Tuning a minibinder against a CHAP domain-containing protein

The starting design is a helical minibinder of 93 residues. It lays its second helix across a CHAP domain-containing protein from Acetobacteraceae, with its first helix touching alongside. Every structure and outcome described here is computed, and none has been measured.

Target sequence: MRRIVLFAPLLLLGCGTARVPRPEGGGWSCVPYARARTGIVLRGDAWQWWEAAEGRHARSRSPRPGRVLVFPRSARLPQGHVAVVSRVVSAREIRVDHANWASGRQKGREARDQPVLDASPGNDWTLVRVWYPPADAYGASTWPTLGFIHPEAA

Starting binder sequence: MSERERLKEELKKRLKRLMKRVEKKLVEAYKKKREKKKEGDEEGEEYYSDLFDLYNEILDQSDAIMYILLTEEYVSVERIKAFFRIADKMEKV

The binder's L26, Y30, F52, N56 and L59 gather around a target loop that carries A75, R76, P78 and Q79. Binder D53 and D60 form salt bridges with target K107 and R76 respectively, while binder E57 meets target S103 and Y132. Farther along helix 2, binder D63, A64, M66, Y67 and I68 cover the target's strand residues R129, Y132, A137 and Y138 and its loop from G139 to S141. Each trial makes a change to the parent, meaning the best design so far, and is compared with it.

1. What does Y30R do in helix 1? It ranks far lower than the parent. The binder's tyrosine rests against target P78 and hydrogen bonds to Q79, whereas the arginine variant cannot be placed on the target with confidence. An aromatic ring offers proline a flat surface, which a flexible, charged side chain probably cannot replace.

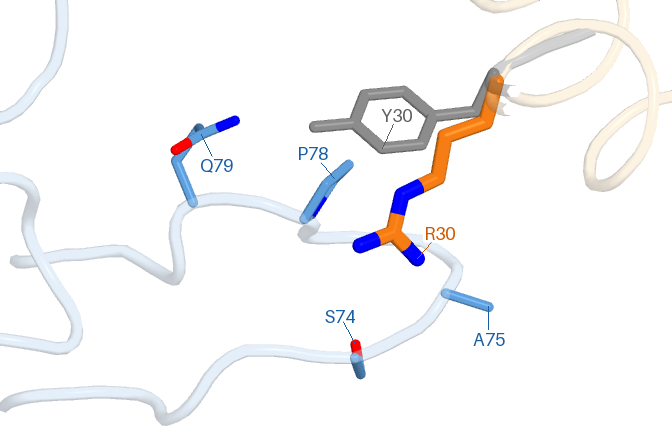
Y30R is overlaid on the parent's pose near target S74, A75, P78 and Q79, with the old side chain gray, the new one orange and target residues blue. Only one of the repeated predictions is pictured each time, with dashes for its possible hydrogen bonds; some don't hold up in repeat predictions, and the text doesn't count them.

2. How does D63Y fare in helix 2? It underperforms badly in silico. Binder D63 fits against target G139, A140 and S141, hydrogen bonding to the backbone of A140 and S141 and to the S141 side chain. With tyrosine, no dependable arrangement emerges. The ring may be too bulky for such a close polar fit.

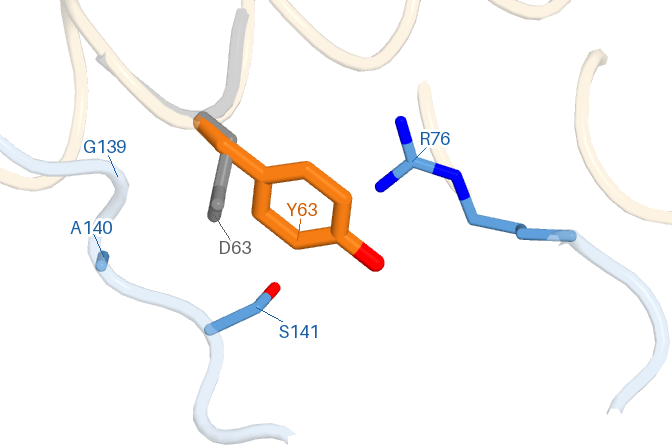
D63Y is overlaid on the parent's pose beside target R76, G139, A140 and S141.

3. What happens with L26K? The change is computed to be strongly unfavorable. The binder's leucine lies against target A75 and R76, and the lysine variant has no clear placement. A likely reason is that lysine gives up a compact nonpolar surface while bringing a positive charge near the target's arginine.

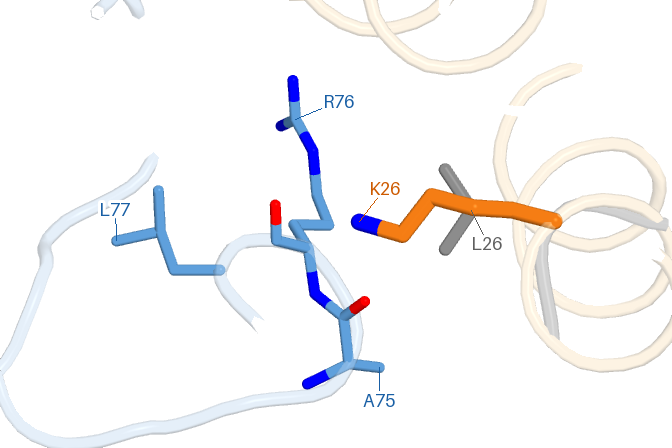
L26K is shown on the parent's pose with target A75, R76 and L77.

4. Where does D53N rank? It falls far below the parent. Binder D53 touches target K107 and forms a salt bridge with it, and after the change the binder's position is uncertain. Asparagine has nearly the shape of aspartate but is neutral, which suggests that the negative charge is what matters here.

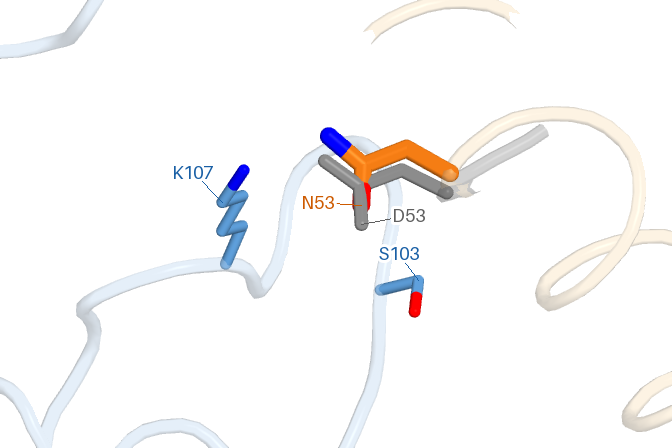
D53N is overlaid on the parent's pose near target S103 and K107.

5. What is the effect of N56P? It underperforms in silico by a wide margin. Binder N56 hydrogen bonds to both the backbone and the side chain of target R76, while the proline variant yields no reliable complex. Proline removes the side-chain amide and lacks the backbone NH that a helix uses, so lost bonds, a distorted helix 2 or both could be responsible.

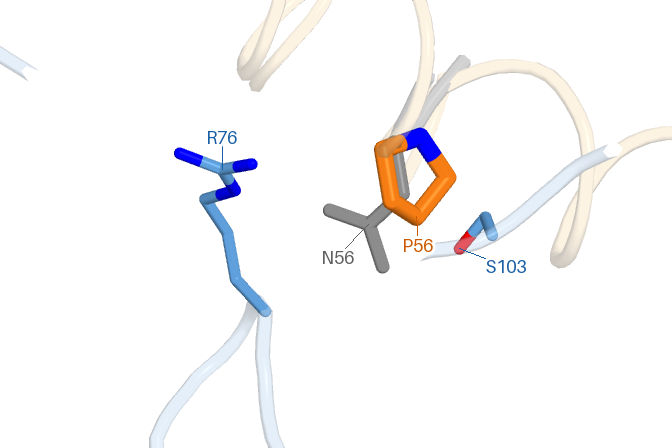
N56P is shown on the parent's pose with target R76 and S103.

6. How does D63L compare with the parent? It ranks far lower. The aspartate's hydrogen-bonded fit against target A140 and S141 gives way to an uncertain placement. Leucine is much nearer to aspartate in size than tyrosine is, but its side chain cannot hydrogen bond, so polarity probably counts as well as bulk.

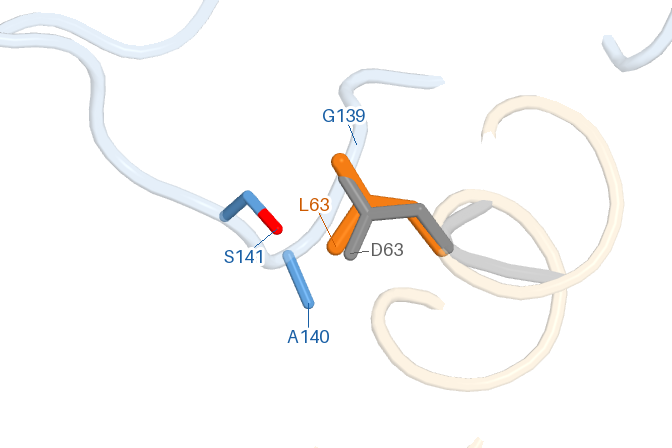
D63L is overlaid on the parent's pose beside target G139, A140 and S141.

7. What comes of I68F? It is computed to be unfavorable. The binder's isoleucine touches target A137, whereas phenylalanine meets target I4 instead. The binder shifts, and its E57 no longer rests against target S103. The larger ring seems to find a different partner at the expense of the fit elsewhere on the helix.

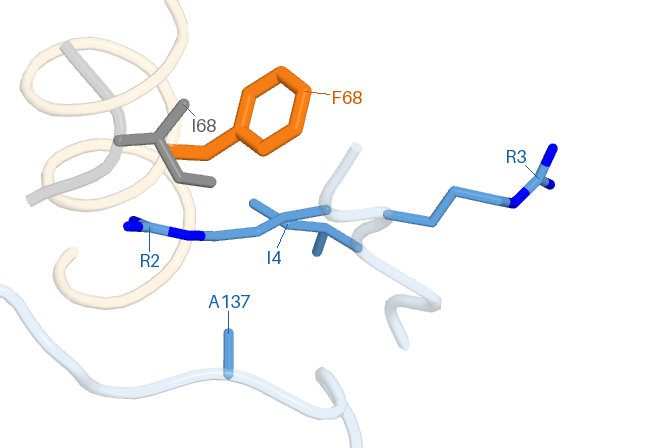
I68F is shown with target R2, R3, I4 and A137.

8. How does the design respond to F52V? It underperforms the parent in silico. Binder F52 leans on target P78, but valine makes no lasting contact. The binder moves, its D53 loses its close packing with target K107, and its N56 loses the backbone-mediated hydrogen bonds with target R76. Valine is probably too short to reach the proline and steady this part of the helix.

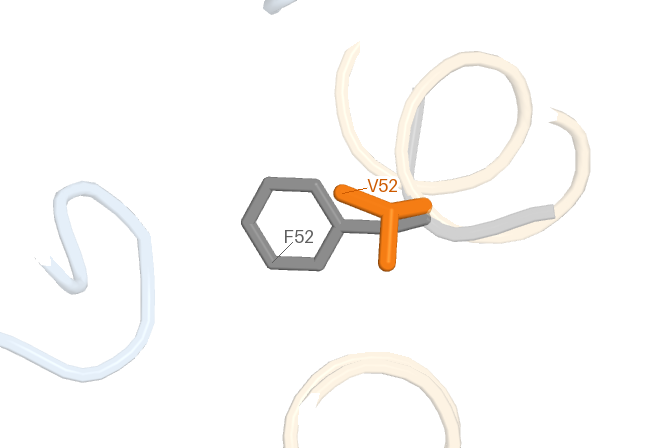
F52V is shown with the parent laid onto the new pose and no target residue near enough to draw.

9. What does D63Q do? It is computed to be highly unfavorable. Where aspartate nestles against the target loop from G139 to S141, glutamine leaves the complex poorly defined. Glutamine can hydrogen bond, so polarity alone appears insufficient, and its extra length or missing charge may spoil the fit.

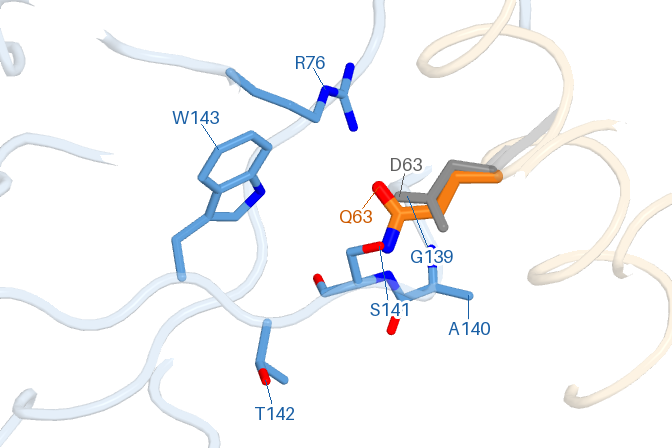
D63Q is overlaid on the parent's pose with target R76, G139, A140, S141, T142 and W143.

10. What happens with A82R in helix 3? It ranks higher and becomes the new parent. Neither alanine nor arginine at this binder position keeps a steady contact with the target, although the binder settles differently. The contacts do not explain the gain, which may be indirect.

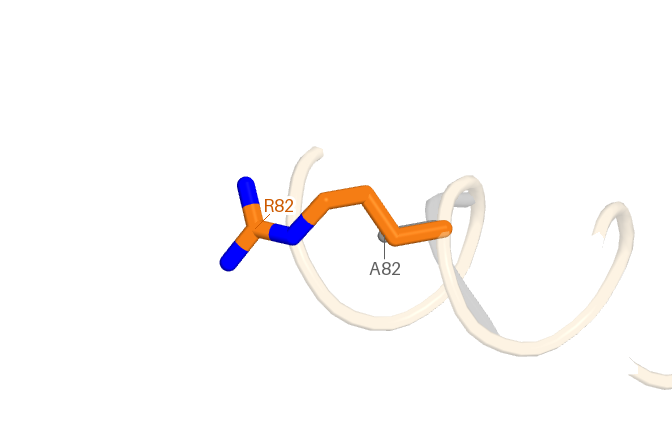
A82R is shown with the earlier binder laid onto the new pose and no target residue near enough to draw.

11. How does L59S fare on this parent? It ranks about level and is not kept. Serine touches target R76, as leucine does. Binder E23 gains contact with target A75, while binder Y30 loses its hydrogen bond to target Q79 and binder N56 loses the one from its backbone to R76. These differences may offset one another, and a large nonpolar side chain seems optional at 59.

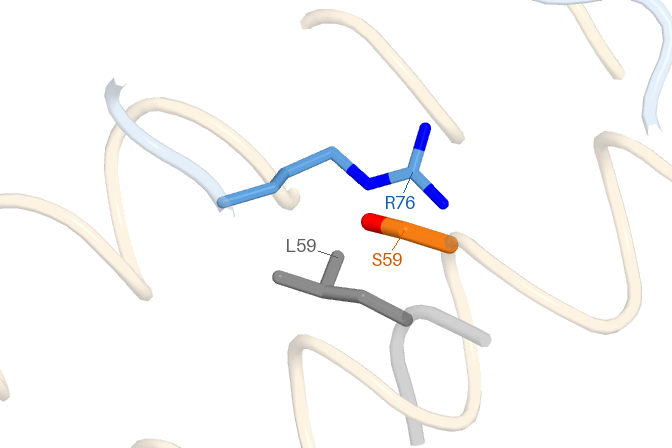
L59S is shown beside target R76.

12. What is the result of M90Q in helix 3? It is computed to be roughly neutral, so the parent stays. The binder shifts, but neither its methionine nor the glutamine holds a consistent target contact in this comparison. That may be why a polar replacement makes little difference.

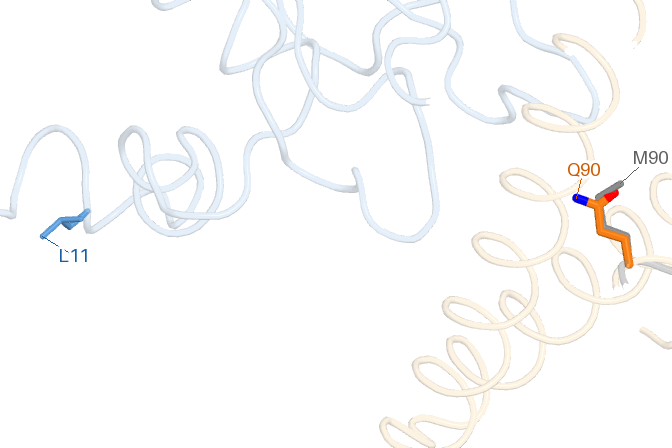
M90Q is shown with target L11.

13. Where does D60I rank? It lands far lower than the parent. Binder D60 forms a salt bridge with target R76 and touches Y132. Isoleucine keeps the Y132 contact and adds target A102, but the bridge is gone. As the binder shifts, its A64 meets Y132, its L26 leaves target A75, and hydrogen bonds from its Y30 to Q79 and its N56 backbone to R76 disappear. The new nonpolar contacts apparently cannot make up for the polar ones lost.

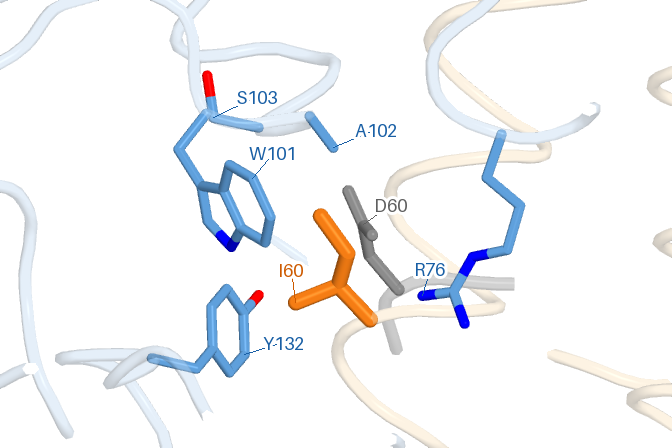
D60I is shown among target R76, W101, A102, S103 and Y132.

14. What comes of D60Q? It outperforms the parent in silico and is carried forward, making A82R/D60Q the parent. Glutamine also gives up the R76 salt bridge and touches target A102 and Y132, but it adds hydrogen bonds to the backbone of target W101 and S103. Binder N56 trades its backbone-mediated bonds with R76 for a bond to S103, and binder L26 leaves A75. Since isoleucine touches the same A102 and Y132, the benefit probably comes from an amide that can reach the target's backbone.

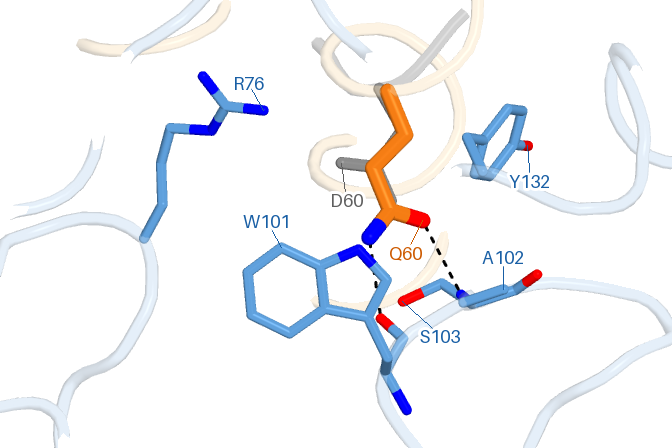
D60Q is shown among target R76, W101, A102, S103 and Y132.

15. How does D63S compare? It ranks lower than the parent. Serine preserves the hydrogen bonds to target A140 and S141 and still touches G139, but it no longer fits snugly against A140 and S141. Elsewhere, target S103 gains contact and a hydrogen bond with binder D53 while losing its bonds to binder N56 and Q60, and Q60 adds a bond to target W101. A small hydroxyl seems to do only part of aspartate's job, lacking its size and charge.

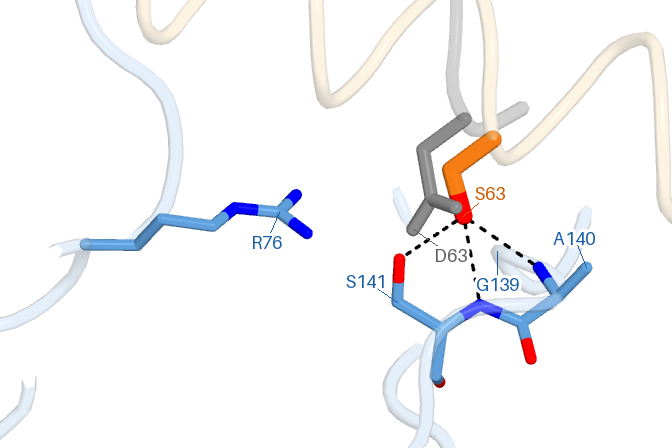
D63S is shown with target R76, G139, A140 and S141.

16. What is the effect of E57A? It performs about the same in silico and is not adopted. In this parent, binder E57 simply rests against target S103, without the hydrogen bond to Y132 seen at the start. Alanine touches S103 too, despite a shift in the binder's position, so the carboxylate appears dispensable.

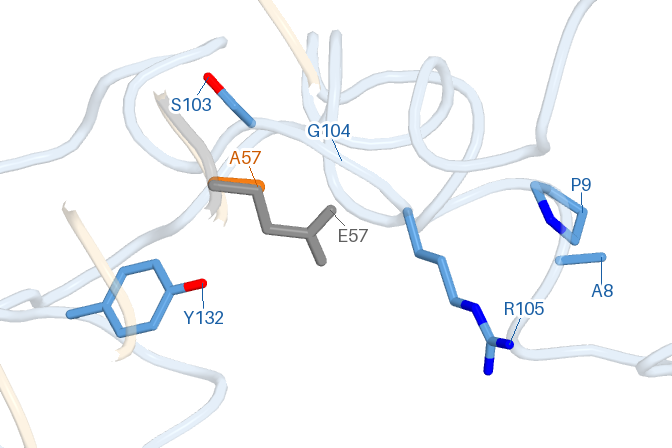
E57A is shown with target A8, P9, S103, G104, R105 and Y132.

17. What does L54I do in helix 2? It leaves the ranking essentially unchanged, and the parent stands. Neither side chain at this binder position is in regular contact with the target. Both are nonpolar and of equal size, which plausibly leaves the interface undisturbed.

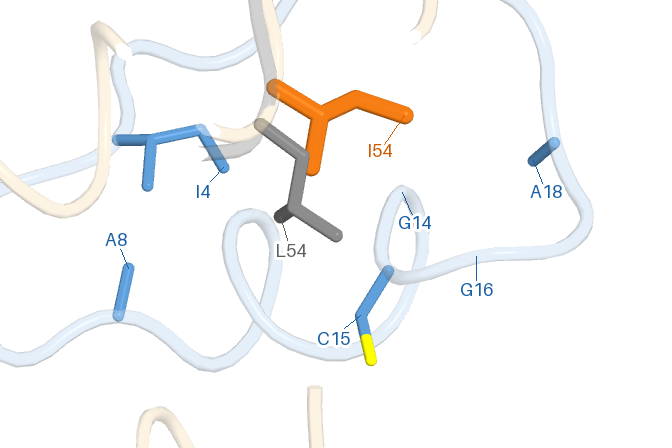
L54I is shown with target I4, A8, G14, C15, G16 and A18.

The best design overall is A82R/D60Q, which ranks far higher than the start and has a confidently predicted interface. In its model, binder Q61 also touches target Y132, and binder I86 and M90 in helix 3 lie against target L11.

Final binder sequence: MSERERLKEELKKRLKRLMKRVEKKLVEAYKKKREKKKEGDEEGEEYYSDLFDLYNEILQQSDAIMYILLTEEYVSVERIKRFFRIADKMEKV

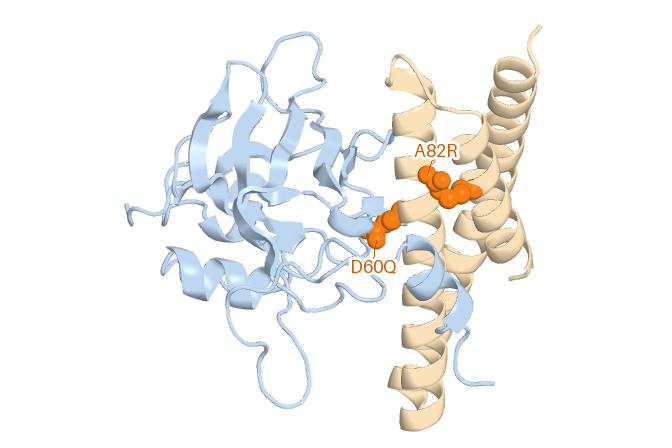
The whole final complex is shown with the target pale blue, the binder pale orange and the side chains of A82R/D60Q as orange spheres.

What does this target want from a binder? The predictions favor a helix that presents well-matched polar groups to the target's loops. That means aspartate at binder position 63 for the loop from G139 to S141, glutamine at 60 for the backbone of W101 and S103, and a negative charge at 53 for K107. Around these, they favor aromatic rings at 30 and 52 against target P78, leucine at 26 beside R76, and isoleucine at 68 against A137. Asparagine at 56 supplies hydrogen bonding, though it is compared only with proline, and arginine at 82 is favored for reasons the contacts leave open.

Binder positions 54, 57, 59 and 90 each tolerate the replacement tried. The predictions argue against a positive charge at 26 or 30, a short side chain at 52, a neutral amide at 53, proline at 56, a nonpolar isoleucine at 60 and a bulky ring at 68. At 63 they disfavor every alternative tried, especially those larger than aspartate.